# Designing a minibinder for a MoaD/ThiS family protein

The target is a MoaD/ThiS family protein from Methanomicrobiaceae.

Target sequence: MPGLRPSACDDGGDQSMKIHIRAFARFREDFGERTDLTVPDACTLPDALRELTALKGHPETLFDDDGAVKDFVLVMVGGERLAPEDRHARLLAEGDEIVIYPPVSGG

Starting binder sequence: SLRQLKNLLEFLLSIALQMRKVVRAKARRGDSELRRIARENERLVDEFRRLVRRAERSSDDREVRRLARRLERLIDRIVRTTRRAEARARALQQ

Predicted structure:
């Protein structure tokens, strides 16, 4: 079949949403200060961060060997700080801003 | 939303205060250069806190957005002085 390829966001009628990732300090160098993503409506916080690392590299910066977001990474979603135990199931909403910040050493 | 923006600024303030704590600790065992970097870092964190409190008191969306942009640049300076303090501290251990 001749290939008219739709965008990655348009795959069979599933709804998508736009989210924003803000990276600070050394994360800005690895991931860029601001990245906009189009993701499925059922996207979780770890899914969005996995997409970020797929686009920008450096998955070891955010994820441990088990594939979880490192506990010491500081994360805020939609103006709410997320403790590590709250991250794995956190569903994102349209227009959410994810903020990531590296650990502050020595403290 | 304005509430979410203010929450972000408070989050950044908590991080800036933590960086000040770390730099203060390193400066206690440092040389005069490390102490100078620490004083600069502290001055920047104090300015950061002042501006966050101004943003918290404001109900003017344009003013809070202007303060947020200024605070984003200021956090970059705080990070740089923190990195400089860390680098100097490492050099003194060698």
């Amino acid at each position: 079949m001749p290939g008219l390829r739709p965008s990655a966001c348009d795959d069979g009628g599933d709804q998508s949403m736009k989210i924003h990732i803000r990276a600070f300090a050394r994360f800005r160098e690895d991931f860029g200060e601001r990245t906009d993503l189009t993701v499925p409506d059922a996207c979780t916080l770890p899914d969005a961060l996995r997409e970020l690392t797929a686009l920008k590299g450096h998955p070891e910066t955010l994820f441990d060997d088990d594939g979880a977001v490192k506990d010491f990474v500081l994360v805020m979603v939609g103006g709410e700080r997320l403790a590590p135990e709250d991250r794995h199931a956190r569903l994102l909403a349209e227009g959410d801003e994810i903020v990531i910040y590296p650990p502050v050493s020595g403290g | 939303s304005l509430r979410q923006l203010k929450n972000l600024l408070e989050f950044l303030l908590s991080i800036a205060l933590q960086m000040r704590k770390v730099v203060r600790a390193k400066a206690r065992r440092g040389d005069s250069e490390l102490r100078r970097i620490a004083r600069e870092n502290e001055r920047l964190v104090d300015e950061f806190r002042r501006l966050v409190r101004r943003a918290e008191r404001s109900s003017d969306d344009r003013e809070v957005r202007r303060l947020a942009r200024r605070l984003e640049r200021l956090i970059d300076r705080i990070v740089r002085t923190t990195r400089r303090a860390e680098a100097r501290a490492r050099a003194l251990q060698q």

Every structure and outcome described here comes from computation, and none from measurement.

## 1. L12V

The mutation L12V is predicted to weaken binding relative to the starting design, which is the first incumbent. Leu12, in the binder's first helix, rests against Phe24 on a strand of the target. With valine there, the complex cannot be modelled reliably. Valine is shorter and less at home in a helix, so it may fail to reach the aromatic ring or unsettle the backbone. The incumbent stays.

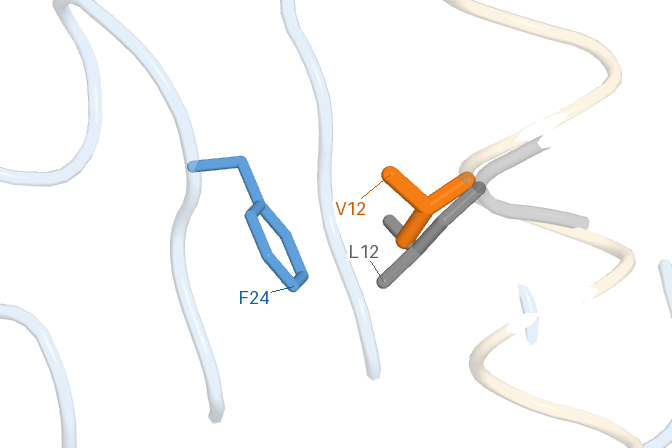
L12V beside target Phe24, with the old side chain in gray, the new one in orange and the target in blue. Only one of the repeated predictions is pictured each time, with dashes for its possible hydrogen bonds; the text goes by what most predictions agree on, which may be fewer bonds.

## 2. M19R

With M19R, the binder is predicted to bind more weakly. Met19, further along helix 1, touches Val104 in the target's C-terminal loop, whereas the arginine design has no dependable placement on the target. A long, charged side chain is plausibly a poor partner for this nonpolar residue. Met19 is retained.

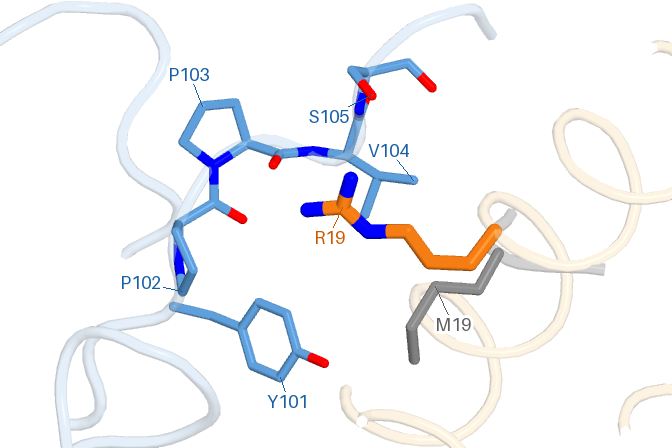
M19R, laid onto the earlier design's pose, with target residues Tyr101 through Ser105.

## 3. Q4H/E72Q

The pair Q4H/E72Q leaves predicted binding essentially unchanged. Near the start of helix 1, Gln4 hydrogen-bonds to the backbone of target Gly78; histidine keeps the contact but loses the bond. In helix 3, Glu72 forms salt bridges with target Arg22 and Arg34, but also lies near the like charge of target Glu33. Neutral Gln72 instead hydrogen-bonds to Arg22 and Glu33 and touches Phe24. Gains and losses may cancel, although the separate effects are unknown. Neither mutation is kept.

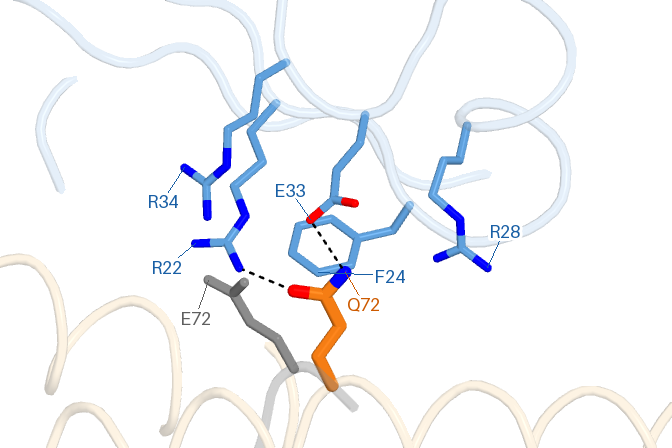
E72Q among target Arg22, Phe24, Arg28, Glu33 and Arg34.

## 4. R83K

R83K is computed to be about neutral. Arg83, in binder helix 3, forms a salt bridge with target Glu29. Lysine preserves the charge but finds no lasting partner, and binder Val79 also loses contact with target Ala25. These interactions seem to contribute little in this design. The incumbent keeps its arginine.

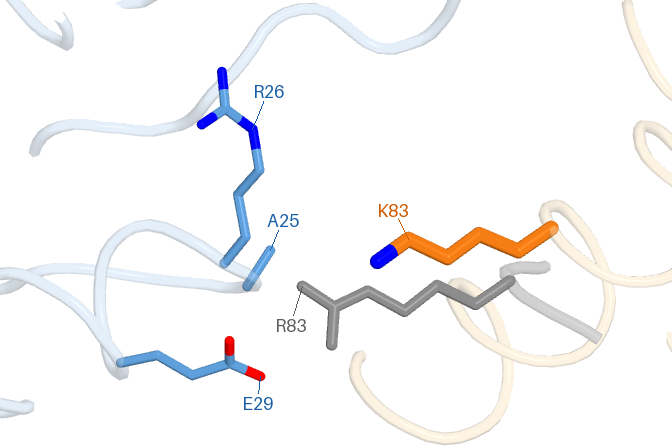
R83K with target Ala25, Arg26 and Glu29.

## 5. E72W

The predicted effect of E72W is negative. Tryptophan cannot make the salt bridges that binder Glu72 forms with target Arg22 and Arg34, and the resulting pose is too uncertain to interpret. Loss of charge alone is an unlikely explanation, since the design containing Gln72 holds level. The broad indole ring may be hard to fit here. The mutation is dropped.

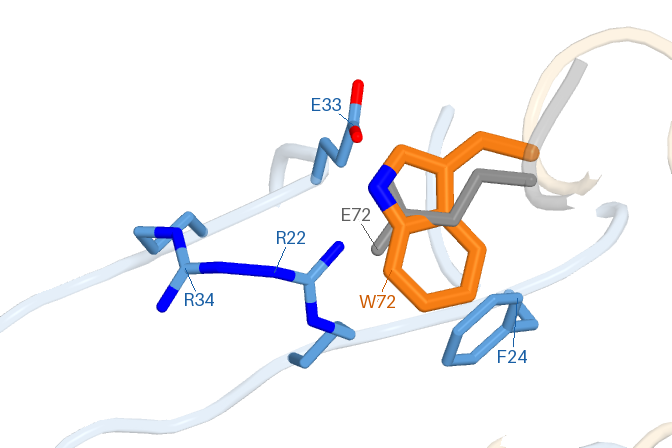
E72W with target Arg22, Phe24, Glu33 and Arg34.

## 6. L8Y

L8Y is predicted to destabilize the complex. Leu8, in binder helix 1, nestles against Met76 and Val99, nonpolar residues on the target's strands. No trustworthy arrangement emerges with tyrosine. Its rigid ring may crowd a patch that suits leucine, and its hydroxyl would be costly to bury without a partner. Leu8 remains.

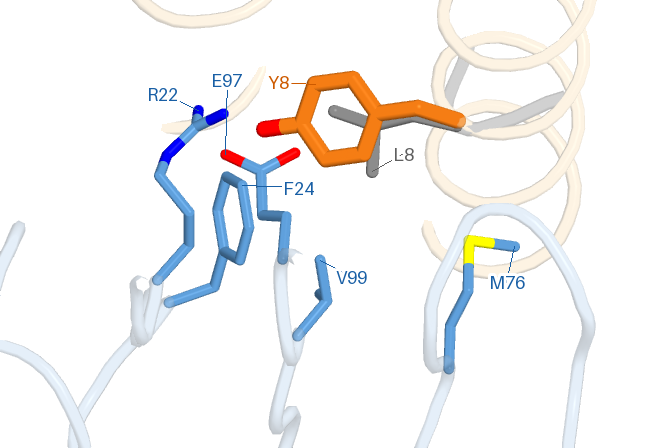
L8Y, superimposed on the earlier design's pose, with target residues including Phe24, Met76 and Val99.

## 7. E72Y

E72Y is predicted to strengthen binding greatly. Binder position 72 gives up its salt bridges to target Arg22 and Arg34 and instead lays a ring against Arg22 and Phe24. Elsewhere, binder Phe11 loses contact with target Val99.

An aromatic ring can pair well with both arginine and phenylalanine, and the mutation also removes a negative charge from beside target Glu33. Yet the glutamine and tryptophan designs remove that charge without a predicted gain, so tyrosine's particular shape probably matters. This design becomes the incumbent.

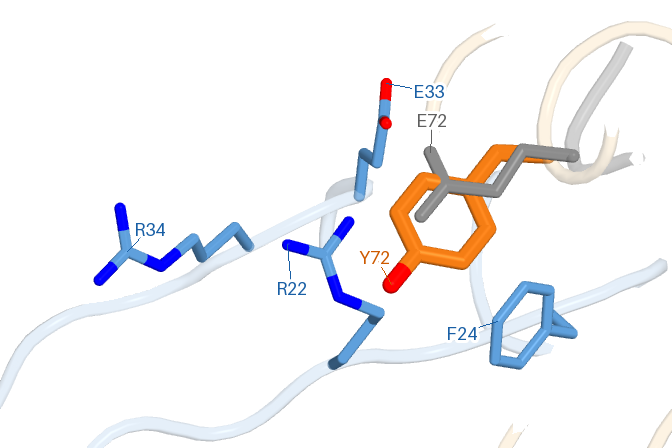
E72Y alongside target Arg22, Phe24, Glu33 and Arg34.

## 8. L8F/R83Q

Adding L8F/R83Q is computed to be strongly unfavorable. In the incumbent, Leu8 meets target Met76 and Val99, while Arg83 pairs with target Glu29; the new design has no well-defined binding mode. The ring at position 8 is the likelier cause, given the result for L8Y and the earlier tolerance for losing the Glu29 salt bridge. The two mutations are not tested separately, however, and both are discarded.

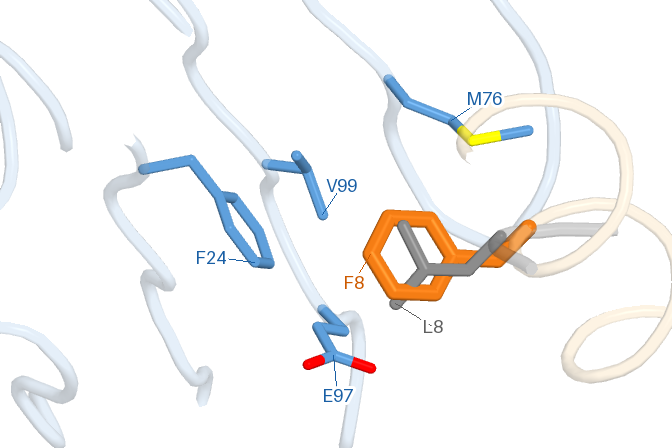
L8F with target Phe24, Met76, Glu97 and Val99.

## 9. R28E

R28E makes no appreciable difference to predicted binding. This is the binder's Arg28, in helix 1, rather than the target residue of the same name. Neither it nor the glutamate replacing it makes a persistent contact with the target, which probably explains why even a charge reversal is tolerated. The E72Y design remains the incumbent.

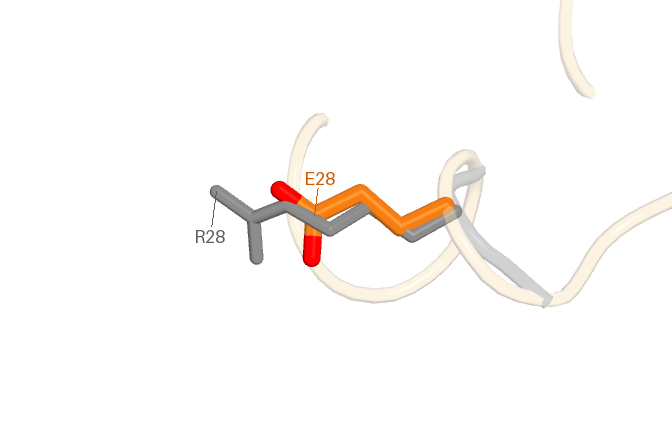
R28E, with no target residue near enough to be drawn.

## 10. Q4E

With Q4E, predicted binding stays about the same. The incumbent's Gln4 lies against target Gly78 and Gly79 and hydrogen-bonds to the Gly78 backbone. Glutamate, lacking the amide's hydrogen-bond donor, loses that bond but still touches both glycines, while binder Phe11 regains target Val99. Together with the His4 design, this suggests that the bond is dispensable. Gln4 is retained.

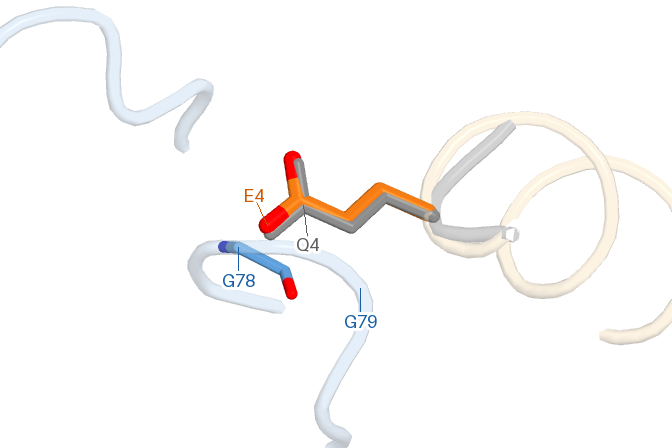
Q4E next to target Gly78 and Gly79.

## 11. N7W

N7W is predicted to weaken binding sharply. Asn7, in binder helix 1, touches target Gly79 and hydrogen-bonds to its backbone. Tryptophan keeps the contact without the bond. Binder Gln4 also loses touch with Gly79, although Phe11 recovers target Val99.

Glycine exposes its backbone to a compact polar partner but offers no side chain for a large ring to grip. The lost bond, the added bulk or both may be responsible. The incumbent stands.

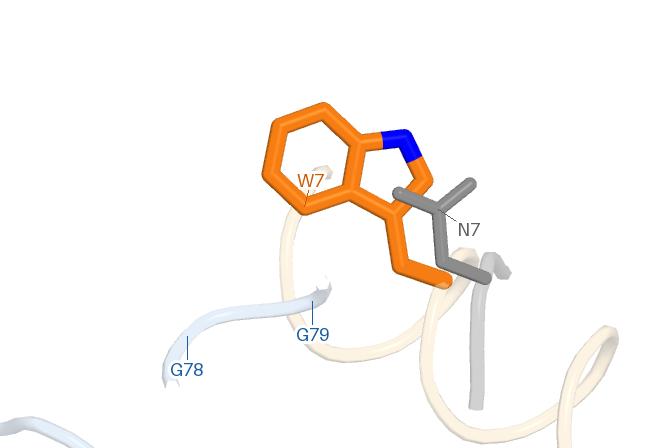
N7W beside target Gly78 and Gly79.

## 12. V79I

V79I is predicted to destabilize the complex. Val79, in binder helix 3, touches Ala25 in a target loop. Isoleucine keeps that contact and also reaches target Tyr101, but binder Phe11 loses target Leu74. The extra carbon may shift the binder enough to loosen packing along helix 1, so a local gain in contact need not help the whole interface. The mutation is not adopted.

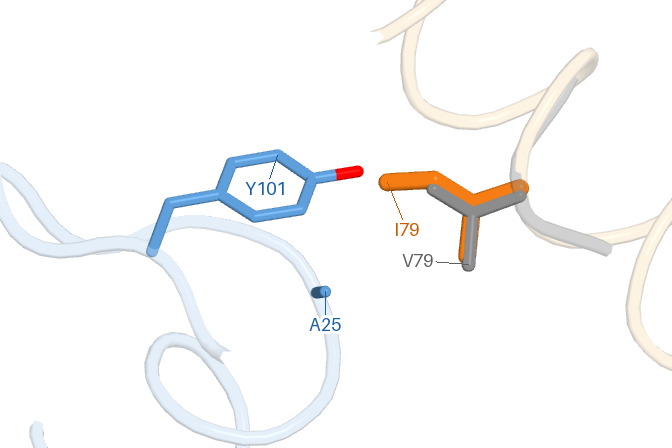
V79I with target Ala25 and Tyr101.

## 13. L12M/Q18E

The design carrying L12M/Q18E is predicted to bind much more weakly. In the incumbent, Leu12 sits against target Phe24 and Tyr101, and Gln18 only grazes target Val104. With both helix 1 residues replaced, the binder's position becomes uncertain. Flexible methionine may fit the rings less well, or glutamate may bring an unwelcome charge toward Val104. The first idea agrees with the sensitivity seen for L12V, but the causes cannot be separated. Neither mutation is carried forward.

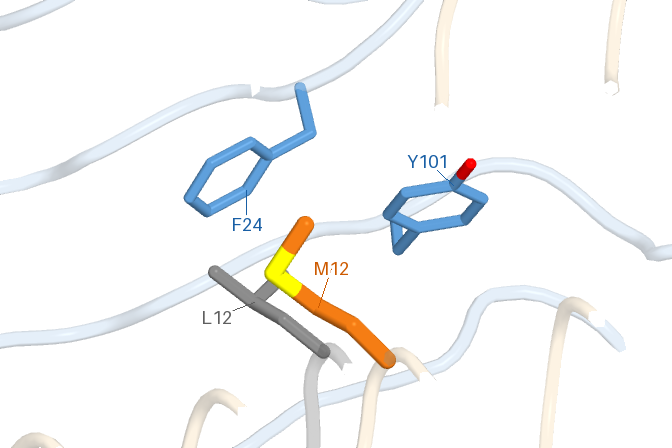
L12M with target Phe24 and Tyr101.

## 14. M19H/Y72E

The predicted effect of M19H/Y72E is positive. The incumbent's Met19 only brushes target Tyr101 and Val104, whereas His19 hydrogen-bonds to Tyr101 and sits against Val104. Position 72 returns to glutamate, trading ring contacts with target Arg22 and Phe24 for the original salt bridges to Arg22 and Arg34, again close to Glu33. Binder Phe11 regains target Val99.

Because Y72E is a reversion, this design differs from the start only by M19H, which isolates histidine as the source of its predicted advantage over the start. Unlike arginine, histidine offers a compact, usually neutral ring, apparently suited to both packing and hydrogen bonding here. This design becomes the incumbent; His19 with Tyr72 is untested.

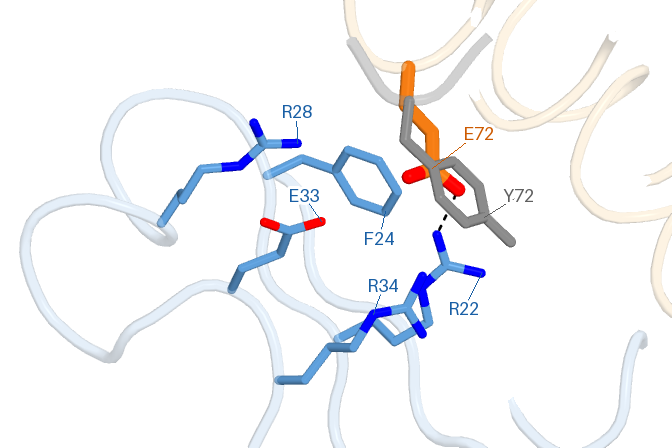
Y72E among target Arg22, Phe24, Arg28, Glu33 and Arg34.

## 15. V79N

V79N is predicted to stabilize the complex. Binder Val79 rests on target Ala25, while asparagine makes only glancing contact with Ala25 and Tyr101. The gains lie elsewhere: binder Arg83 exchanges its salt bridge with target Glu29 for a hydrogen bond to the target Val104 backbone, and the backbone of binder Glu10 hydrogen-bonds to target Arg81. Binder Leu12 loses contact with Tyr101.

Given the opposite result with isoleucine, a small polar residue may let helix 3 settle toward the target's C-terminal loop. Asn79 joins His19 in the new incumbent.

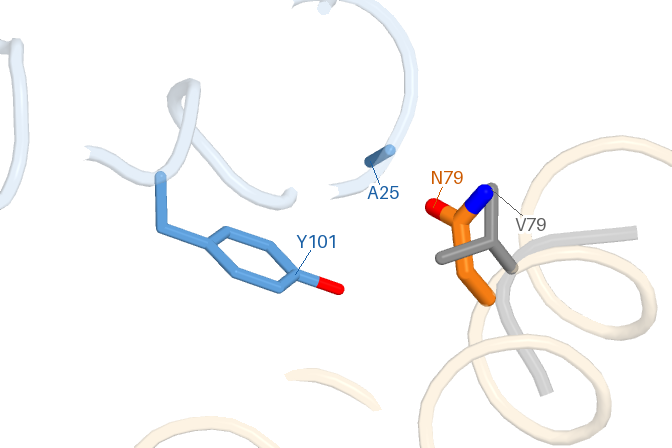
V79N with target Ala25 and Tyr101.

## 16. I75F

I75F is computed to be highly unfavorable. Ile75, in binder helix 3, lies against target Phe24 and Tyr101. Phenylalanine touches the same rings, and binder Asn79 gains a hydrogen bond to Tyr101. However, binder Arg83 and Glu86 lose their hydrogen bonds to the backbone of target Val104 and Gly106, respectively, and the bond from binder Glu10 to target Arg81 disappears. The larger ring may act as a wedge that displaces these more distant contacts. Ile75 stays.

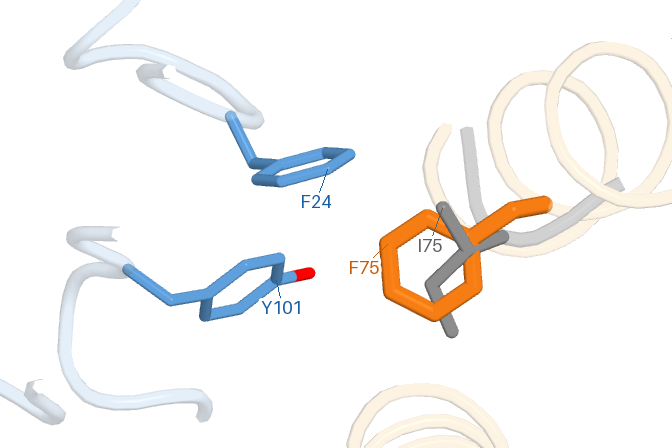
I75F with target Phe24 and Tyr101.

## The resulting design

The best design overall is design 15, which carries M19H/V79N. It has a confidently modelled interface and is predicted to bind far more tightly than the starting design.

Final binder sequence: SLRQLKNLLEFLLSIALQHRKVVRAKARRGDSELRRIARENERLVDEFRRLVRRAERSSDDREVRRLARRLERLIDRINRTTRRAEARARALQQ

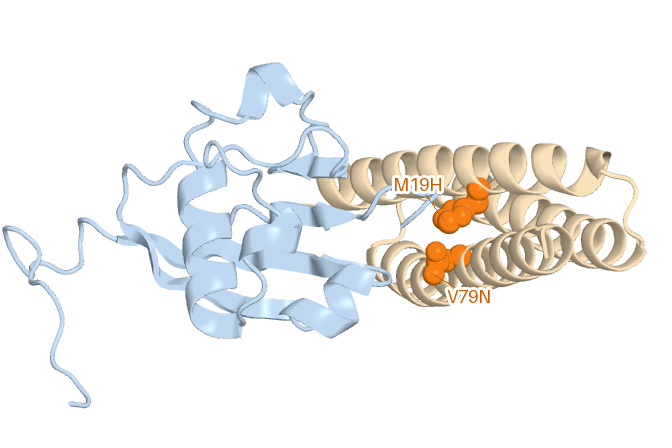
The whole final complex, with the target in pale blue, the binder in pale orange and the side chains that differ from the start as orange spheres.

## What this target wants from a binder

The predictions favor a closely fitted nonpolar center. Binder Leu8, Phe11, Leu12, Ile15 and Ile75 together cover target Phe24, Leu74, Met76, Val99 and Tyr101. Leucine is preferred at 8 and 12, and isoleucine at 75, among the residues tried; Phe11 and Ile15 are never varied. Rings at 8 or 75 and a shorter side chain at 12 are best avoided.

Around that center, the predictions favor compact polar residues: asparagine at binder position 7 for the target Gly79 backbone, histidine at 19 for target Tyr101 and Val104, and asparagine at 79. Tryptophan at 7, arginine at 19 and isoleucine at 79 are disfavored. In the final model, binder Arg83 and Glu86 hold the backbone of the target's C-terminal loop, and Asp76 pairs with target Arg28, although none of these contacts is tested in isolation.

Binder position 72, facing target Arg22, accommodates glutamate. Tyrosine is strongly favored there when position 19 is methionine, while tryptophan is disfavored. Binder positions 4 and 28 appear tolerant. Throughout, the predictions favor side chains that fit their own site while preserving contacts across the rest of the interface.